A phenylalanine on a loop of Clostridium ferrous iron transport protein A sits at the heart of this site, where both chains of an antibody Fv close around it.

Target: MGGIPLTFLNIGEKGIVEIIEGSDTITKRLYEMGINKGSNIEIVKNDFGPLIVSLTGSRIAISKGLAQKILINKR

Starting antibody: VH: QVQLQESGPGLVKPSETLSLTCTVSGGISNYDSYSWIRQPPGKGLEWIGYIYANGYANYNPSLKSRVTISVDTAKNQFSLNLNSVTAADTAVYYCARRDWIPDKRTNEDEETIVWGQGTPVTVSS VL: DIVMTQSPLSLPVTPGEPASMSCRSSQSLVEGEDINLLDWYLQKPGQSPQLLIYLAPKRASGVSDRFSGSGSGTNFTLKISRVEAEDVGVYYCMQTFDHFKTFGPGTKVDIK

Folding the sequences together gives this model.
């Protein structure tokens, strides 16, 4: 199992999605948000409320419960 | 059930450092944020700052030059140091923990916050 | 910096009747699609604040369904469908959009 949960990254930190832990339902949900293995993610906000990330130039809100299932190789 | 308790001196002299500690029953988690908030007499709430267990902290810009928040996970505590106090720093000081609980049926979290009961601090010579 | 304002600052209420108060921000508090980074708190006399609404309009656990939040962007409303004596206190909105957090000045709710 590679990487650390996305929720562990702080503002401005970047990572590449290594693995998504969870059911097919979770994986499909993240794919619909544009998140899969190899996605480049930058943390815009990680404090109160959902994580706000930058993905391909767009800002996306990800609940922390969902984000903790995304394992990231920190860049 | 998590409880937070502020402790520290109730009276601080001008120009000295105000030091407060918040003890968190159940301990400091890696996922929750730990905040200090204050309320001057007869006035509204002012967020001072918050910290995470990994040391990541953010402060109110108006206080940033004078404030430090720290965490001691071994003692289940987080602390506030406010330097060079004046009468304007007289307030009730609260500590708080904000956490989240995943909802498996939705992709949303429930957010919760637990406050300490507050400790009054007077800055006077 | 985000400026938060609340109106009215003082709100006399009658038990059994509805009440409404507003909160405005100097910039949009929306991120993603429809995520409002705005909380509401109640501070009853002599007590610590308590969370009513988070990520407006979501009601916090254990909070009566008499409380509801609405609004988006820069303009938010808190409503109490039927005021009770226990609802007396100061209601604060708080933006969570920035890395630091800012309360509004509060709306003081008192029985007429």
């Amino acid at each position: 199992m590679g990487g650390i949960p996305l929720t562990f990254l702080n503002i401005g930190e970047k990572g590449i999605v290594e693995i998504i832990e969870g059911s097919d339902t979770i994986t499909k949900r993240l794919y619909e948000m544009g998140i899969n293995k190899g996605s480049n993610i930058e943390i815009v906000k990680n404090d109160f409320g959902p994580l706000i990330v930058s993905l391909t130039g767009s800002r996306i809100a990800i609940s922390k419960g969902l984000a903790q299932k995304i394992l990231i190789n920190k860049r | 059930q998590v409880q937070l308790q502020e402790s520290g001196p109730g009276l601080v002299k001008p120009s000295e450092t105000l030091s407060l500690t918040c003890t968190v029953s159940g301990g400091i988690s890696n996922y929750d944020s730990y905040s200090w908030i204050r309320q001057p007499p007869g006035k509204g709430l002012e967020w001072i700052g918050y910290i995470y267990a990994n040391g990541y902290a953010n402060y109110n810009p108006s206080l940033k030059s004078r404030v430090t928040i720290s965490v001691d996970t071994a003692k289940n505590q987080f602390s506030l140091n406010l330097n060079s106090v004046t009468a304007a720093d007289t307030a009730v000081y609260y500590c708080a923990r904000r956490d989240w609980i995943p909802d498996k049926r939705t992709n949303e979290d429930e957010e919760t916050i637990v406050w300490g009961q507050g400790t009054p601090v007077t800055v006077s010579s | 910096d985000i400026v938060m304002t609340q109106s009215p600052l003082s709100l006399p209420v009658t038990p059994g009747e509805p009440a409404s108060m507003s909160c405005r921000s100097s910039q949009s508090l929306v991120e993603g699609e429809d995520i409002n980074l705005l909380d509401w708190y109640l501070q009853k006399p002599g007590q610590s604040p308590q969370l009513l609404i988070y990520l407006a309009p979501k009601r916090a656990s254990g909070v009566s369904d008499r409380f509801s939040g609405s609004g988006s962007g820069t303009n938010f409303t808190l409503k109490i469908s039927r005021v009770e004596a226990e609802d007396v206190g100061v209601y604060y909105c708080m933006q969570t959009f920035d890395h630091f957090k800012t309360f509004g000045p509060g709306t003081k709710v008192d029985i007429k």

Every structure and binding effect here is computed, not measured. H: and L: mark the antibody's heavy and light chains, each numbered sequentially. Target residues, such as that central Phe48, have no prefix. Each round mutates the baseline, the best design so far.

## Round 1

H:Asp109 in CDR-H3 hydrogen-bonds to the backbone of Lys64 and Gly65. Assume H:D109P is introduced. Is binding predicted to drop?

Prediction: Yes, sharply, and no reliable complex emerges. Proline cannot make those side-chain bonds and may also distort the loop.

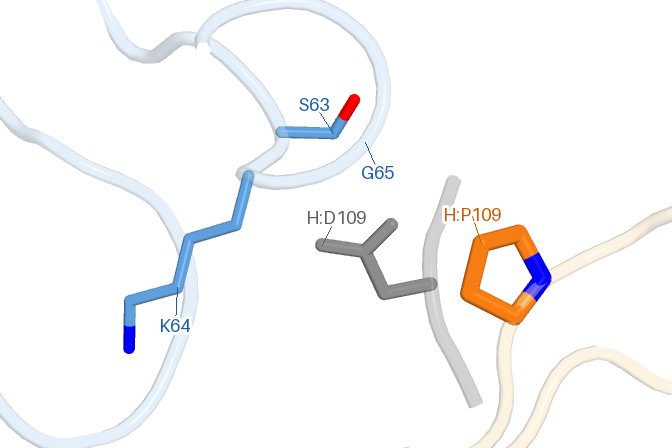
H:D109P overlaid on the baseline pose near Ser63, Lys64 and Gly65, with the old side chain gray, the new orange and target residues blue. Only one of the repeated predictions is pictured each time, with dashes for its possible hydrogen bonds; some don't hold up in repeat predictions, and the text doesn't count them.

## Round 2

H:Tyr50 hydrogen-bonds to Asp47, H:Arg98 lies against Phe48, and H:Asn107 meets Arg29, Ser63 and Leu66. Do H:Y50A, H:R98N and H:N107S leave binding better or worse?

Prediction: Much worse, with no dependable binding mode. Shortening all three side chains probably hollows out the interface, though their effects cannot be separated.

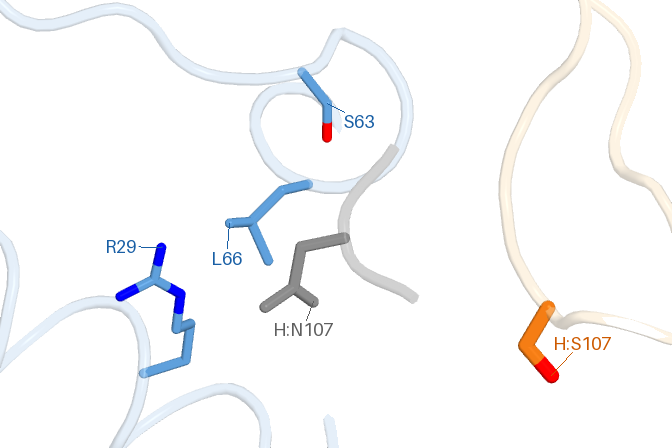
H:N107S overlaid on the baseline pose near Arg29, Ser63 and Leu66.

## Round 3

H:Tyr52 in CDR-H2 hydrogen-bonds to the Asp47 backbone, and L:Leu37 in CDR-L1 touches Lys45. Is H:Y52F with L:L37Y an improvement or a regression?

Prediction: An improvement, and both join the baseline. H:Phe52 rests against Asp47, while L:Tyr37 spans Lys45, Gly49, Pro50 and Ile52 and hydrogen-bonds to the Pro50 backbone. This wider coverage plausibly outweighs losing the H:Tyr52 bond and a salt bridge between L:Glu31 and Arg59.

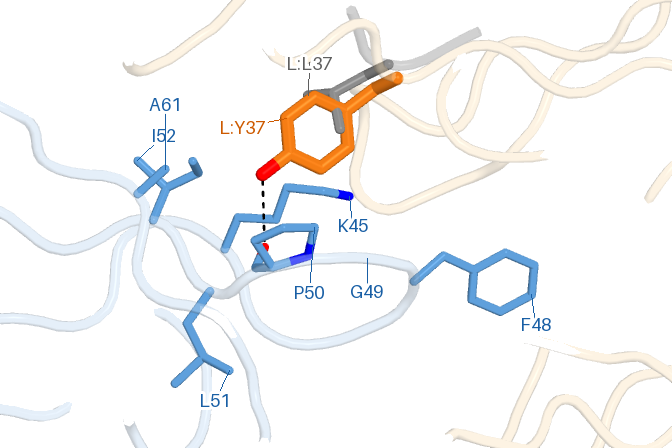
L:L37Y beside Lys45, Gly49, Pro50 and Ile52.

## Round 4

L:Thr96 in CDR-L3 contacts Phe48, and its backbone hydrogen-bonds to Lys45. Does the L:T96N variant lose affinity?

Prediction: Yes, heavily, and its placement becomes uncertain. The longer, more polar asparagine probably fits poorly beside the aromatic ring.

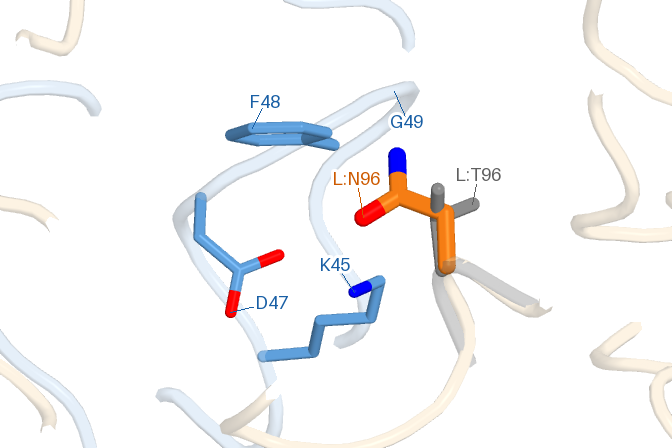
L:T96N overlaid on the baseline pose near Lys45 and Phe48.

## Round 5

H:Ser33 grazes Phe48, L:Gly32 brushes Ala61, and the L:Phe97 backbone bonds to Lys45. Are H:S33Y, L:G32R and L:F97T together favourable or unfavourable for binding?

Prediction: Unfavourable. H:Tyr33 adds hydrogen bonds to Asn46 and Asp47, L:Arg32 adds one to the Arg59 backbone, and L:Thr97 keeps the Lys45 bond. However, H:Tyr31, H:Phe52 and H:Tyr56 lose contact with Phe8, Asp47 and Ile11, respectively. The added bulk may displace existing packing.

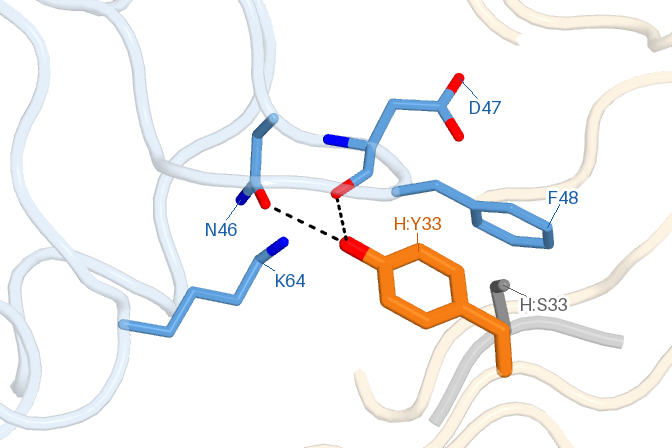
H:S33Y among Asn46, Asp47, Phe48 and Lys64.

## Round 6

L:Tyr37 covers the Pro50 patch, while L:Lys101 in CDR-L3 forms a salt bridge with Asp47 and touches Phe48. Is L:Y37V with L:K101R positive, negative or null for affinity?

Prediction: Strongly negative, most likely, with no trustworthy complex. Valine lacks tyrosine's reach and hydroxyl, and arginine, though still positive, may not fit the lysine's space.

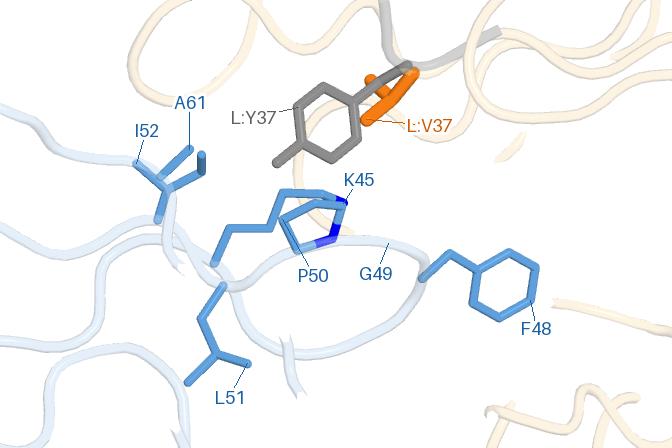
L:Y37V overlaid on the baseline pose near Lys45, Pro50 and Ile52.

## Round 7

H:Tyr31 leans on Phe8, L:Phe100 has no lasting target contact, and L:Lys101 pairs with Asp47 near the like-charged Lys45. Assume H:Y31L, L:F100P and L:K101L are introduced. Is binding predicted to drop?

Prediction: Yes, steeply, and the binding mode is unresolved. Losing the salt bridge may cost more than easing the repulsion saves, although the proline or the lost tyrosine ring could also be responsible.

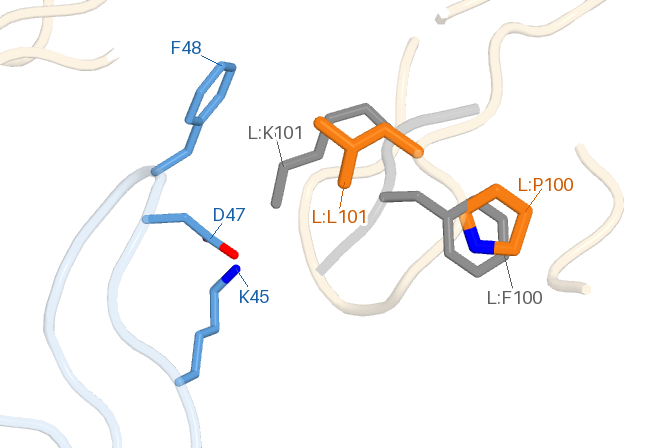
L:K101L and L:F100P overlaid on the baseline pose near Lys45, Asp47 and Phe48.

## Round 8

H:Asp109 holds the Lys64 and Gly65 backbone, H:Ser33 skims Phe48, and L:Asp98 lightly touches Lys45 and Asp47. Do H:S33V, H:D109N and L:D98H leave binding better or worse?

Prediction: Far worse, without a reliable pose. Together with round 1, this suggests that those backbone amides prefer a carboxylate, though the other mutations may contribute.

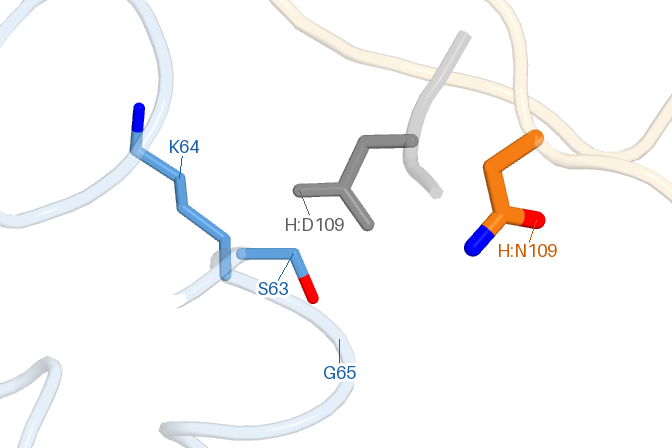
H:D109N overlaid on the baseline pose near Ser63, Lys64 and Gly65.

## Round 9

In CDR-H2, H:Tyr50 hydrogen-bonds to Asp47, and H:Asn54 just reaches Phe8 and Asn10. Is H:Y50F with H:N54Y an improvement or a regression?

Prediction: Neither; binding is about on par, so the baseline stays. H:Phe50 loses the bond but contacts Asp47 and Phe48, and H:Tyr54 settles against Phe8. Either the hydroxyl matters little or the new packing offsets its loss.

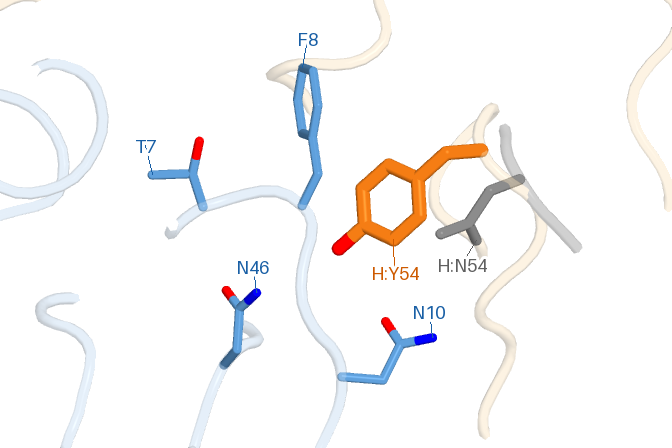
H:N54Y beside Thr7, Phe8, Asn10 and Asn46.

## Round 10

H:Tyr50 still bonds to Asp47. In CDR-H3, H:Pro102 touches Gly65 and H:Lys104 makes no stable target contact. Does combining H:Y50L, H:P102Y and H:K104E cost affinity?

Prediction: No, affinity rises, and all three carry forward. H:Leu50 packs against Phe48, H:Tyr102 covers Gly65 and Leu66, and H:Glu104 only grazes Lys69. Nearby, H:Trp100 gains contact with Gly65. Better nonpolar packing on both loop and helix is a plausible cause, but no single mutation can be credited.

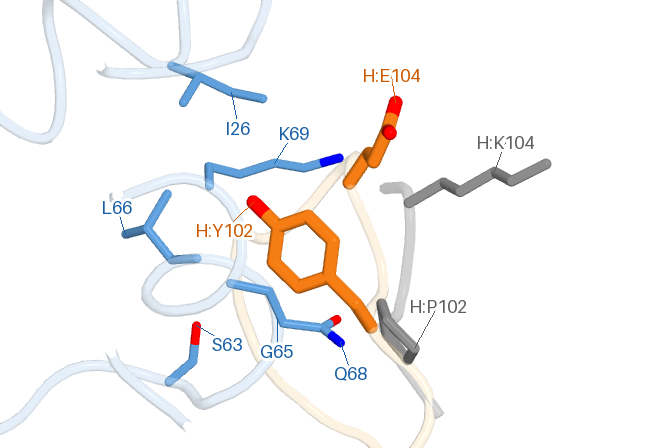
H:P102Y and H:K104E near Gly65, Leu66 and Lys69.

## Round 11

H:Ser33 in CDR-H1 brushes Phe48, while L:Thr96 rests against it and bonds to Lys45. Is H:S33G with L:T96S favourable or unfavourable for binding?

Prediction: Very unfavourable. H:Gly33 loses its faint contact, yet L:Ser96 keeps both interactions, so contacts hardly explain the size of the loss. Threonine's missing methyl or glycine's flexibility might loosen the pocket.

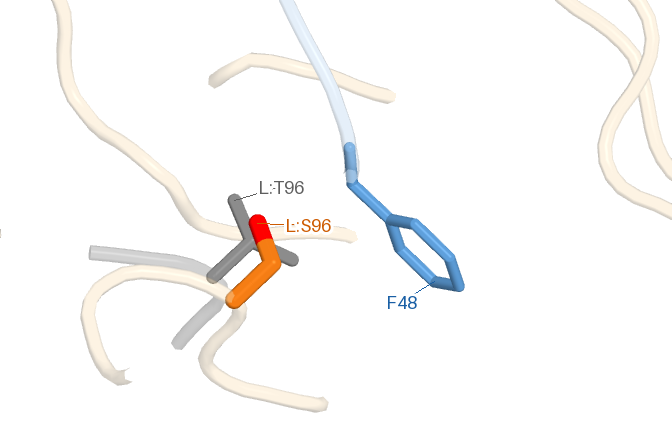
L:T96S beside Phe48.

## Round 12

L:Phe97 in CDR-L3 now only skims Lys45. Is L:F97V positive, negative or null for affinity?

Prediction: Positive, most likely, and it enters the baseline. L:Val97 regains the backbone hydrogen bond to Lys45. Phenylalanine and threonine also make that bond in earlier designs, so valine may simply seat the loop better in this setting.

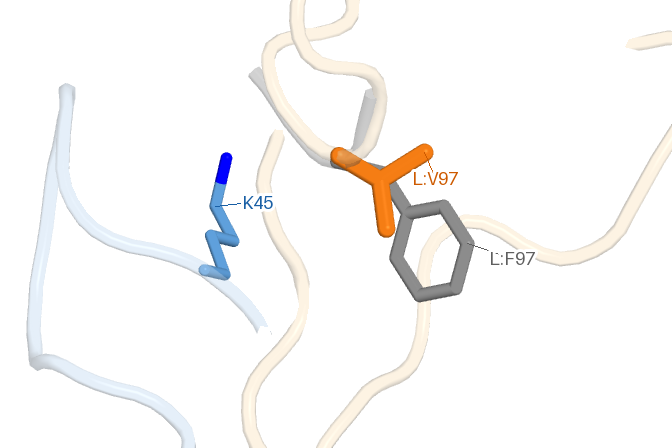
L:F97V beside Lys45.

## Round 13

L:Glu33 in CDR-L1 has no persistent contact with the target. Assume L:E33D is introduced. Is binding predicted to drop?

Prediction: No, it stays about level, and the baseline is unchanged. Aspartate keeps the charge and likewise stays clear of the target, which probably explains the tie.

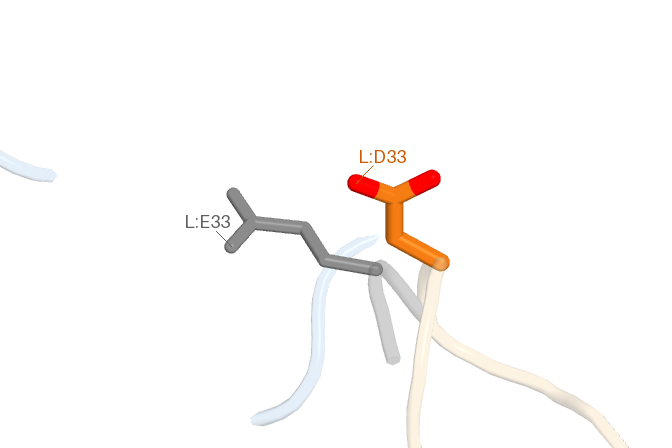
L:E33D, with no target residue close enough to draw.

## Round 14

H:Leu50 and H:Arg98 both contact Phe48, while H:Thr106 has no regular target partner. Do H:L50R, H:R98N and H:T106S leave binding better or worse?

Prediction: Much worse, with no credible complex. Placing a new charge beside Phe48 while shortening another of its neighbours probably disrupts the pocket.

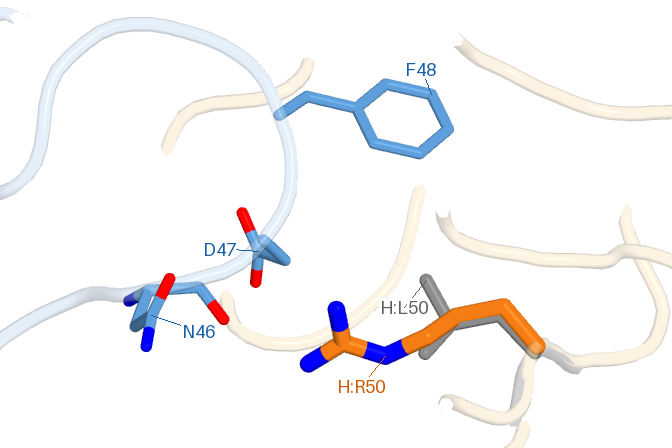
H:L50R overlaid on the baseline pose near Asn46, Asp47 and Phe48.

## Round 15

H:Trp100 lies across Lys64, Gly65 and Gln68, and L:Ile35 in CDR-L1 touches Pro50. Is H:W100F with L:I35T an improvement or a regression?

Prediction: A regression. L:Thr35 still meets Pro50, but H:Phe100 misses Gly65 and L:Val97 loses its Lys45 bond. New contacts from H:Glu104 to Ser23 and Ile26, and from L:Leu55 to Gly49, apparently cannot make up for the smaller side chains.

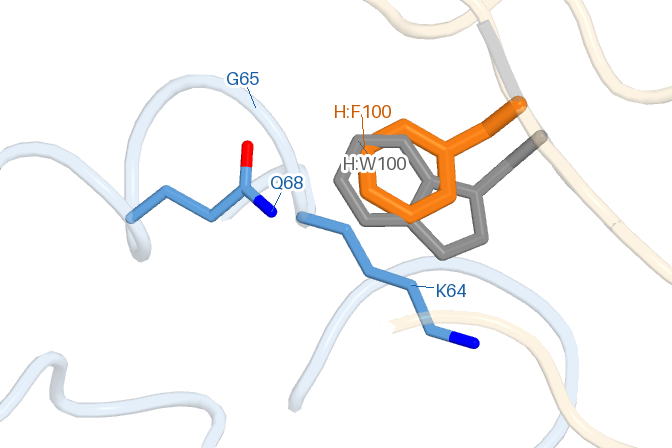
H:W100F beside Lys64, Gly65 and Gln68.

## What the target wants

The best design carries H:Y50L, H:Y52F, H:P102Y, H:K104E, L:L37Y and L:F97V, and is predicted to bind far better than the starting antibody.

Final antibody: VH: QVQLQESGPGLVKPSETLSLTCTVSGGISNYDSYSWIRQPPGKGLEWIGLIFANGYANYNPSLKSRVTISVDTAKNQFSLNLNSVTAADTAVYYCARRDWIYDERTNEDEETIVWGQGTPVTVSS VL: DIVMTQSPLSLPVTPGEPASMSCRSSQSLVEGEDINYLDWYLQKPGQSPQLLIYLAPKRASGVSDRFSGSGSGTNFTLKISRVEAEDVGVYYCMQTVDHFKTFGPGTKVDIK

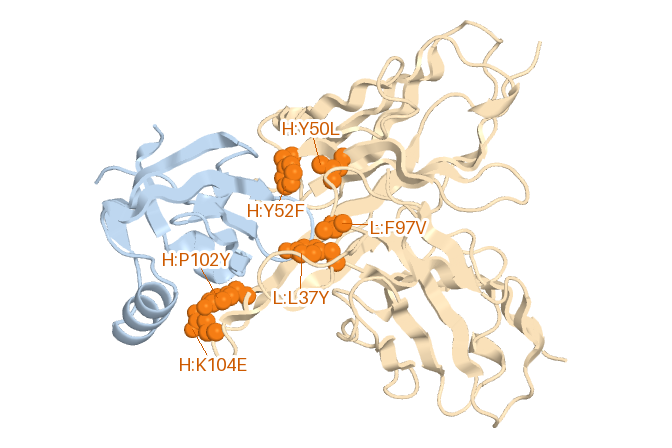
The final complex, with the target pale blue, the antibody pale orange and mutated side chains as orange spheres.

The predictions favour a snug pocket for Phe48, lined by H:Leu50, H:Arg98, L:Met94 and L:Thr96, with a positive L:Lys101 paired to Asp47. Around it they favour broad aromatic side chains: H:Phe52 on Asp47, L:Tyr37 over Pro50, and H:Trp100 and H:Tyr102 on the helix around Gly65. Hydrogen bonds complete the fit, from the H:Asp109 carboxylate to the Lys64 and Gly65 backbone, and from the backbones of L:Thr96 and the compact L:Val97 to Lys45.

Single mutations argue against proline in place of H:Asp109 and asparagine in place of L:Thr96. With less certainty, since the changes come in groups, the predictions also favour keeping the Asp47 salt bridge and the large rings, avoiding new charge beside Phe48, and declining extra hydrogen bonds that come at the expense of existing packing.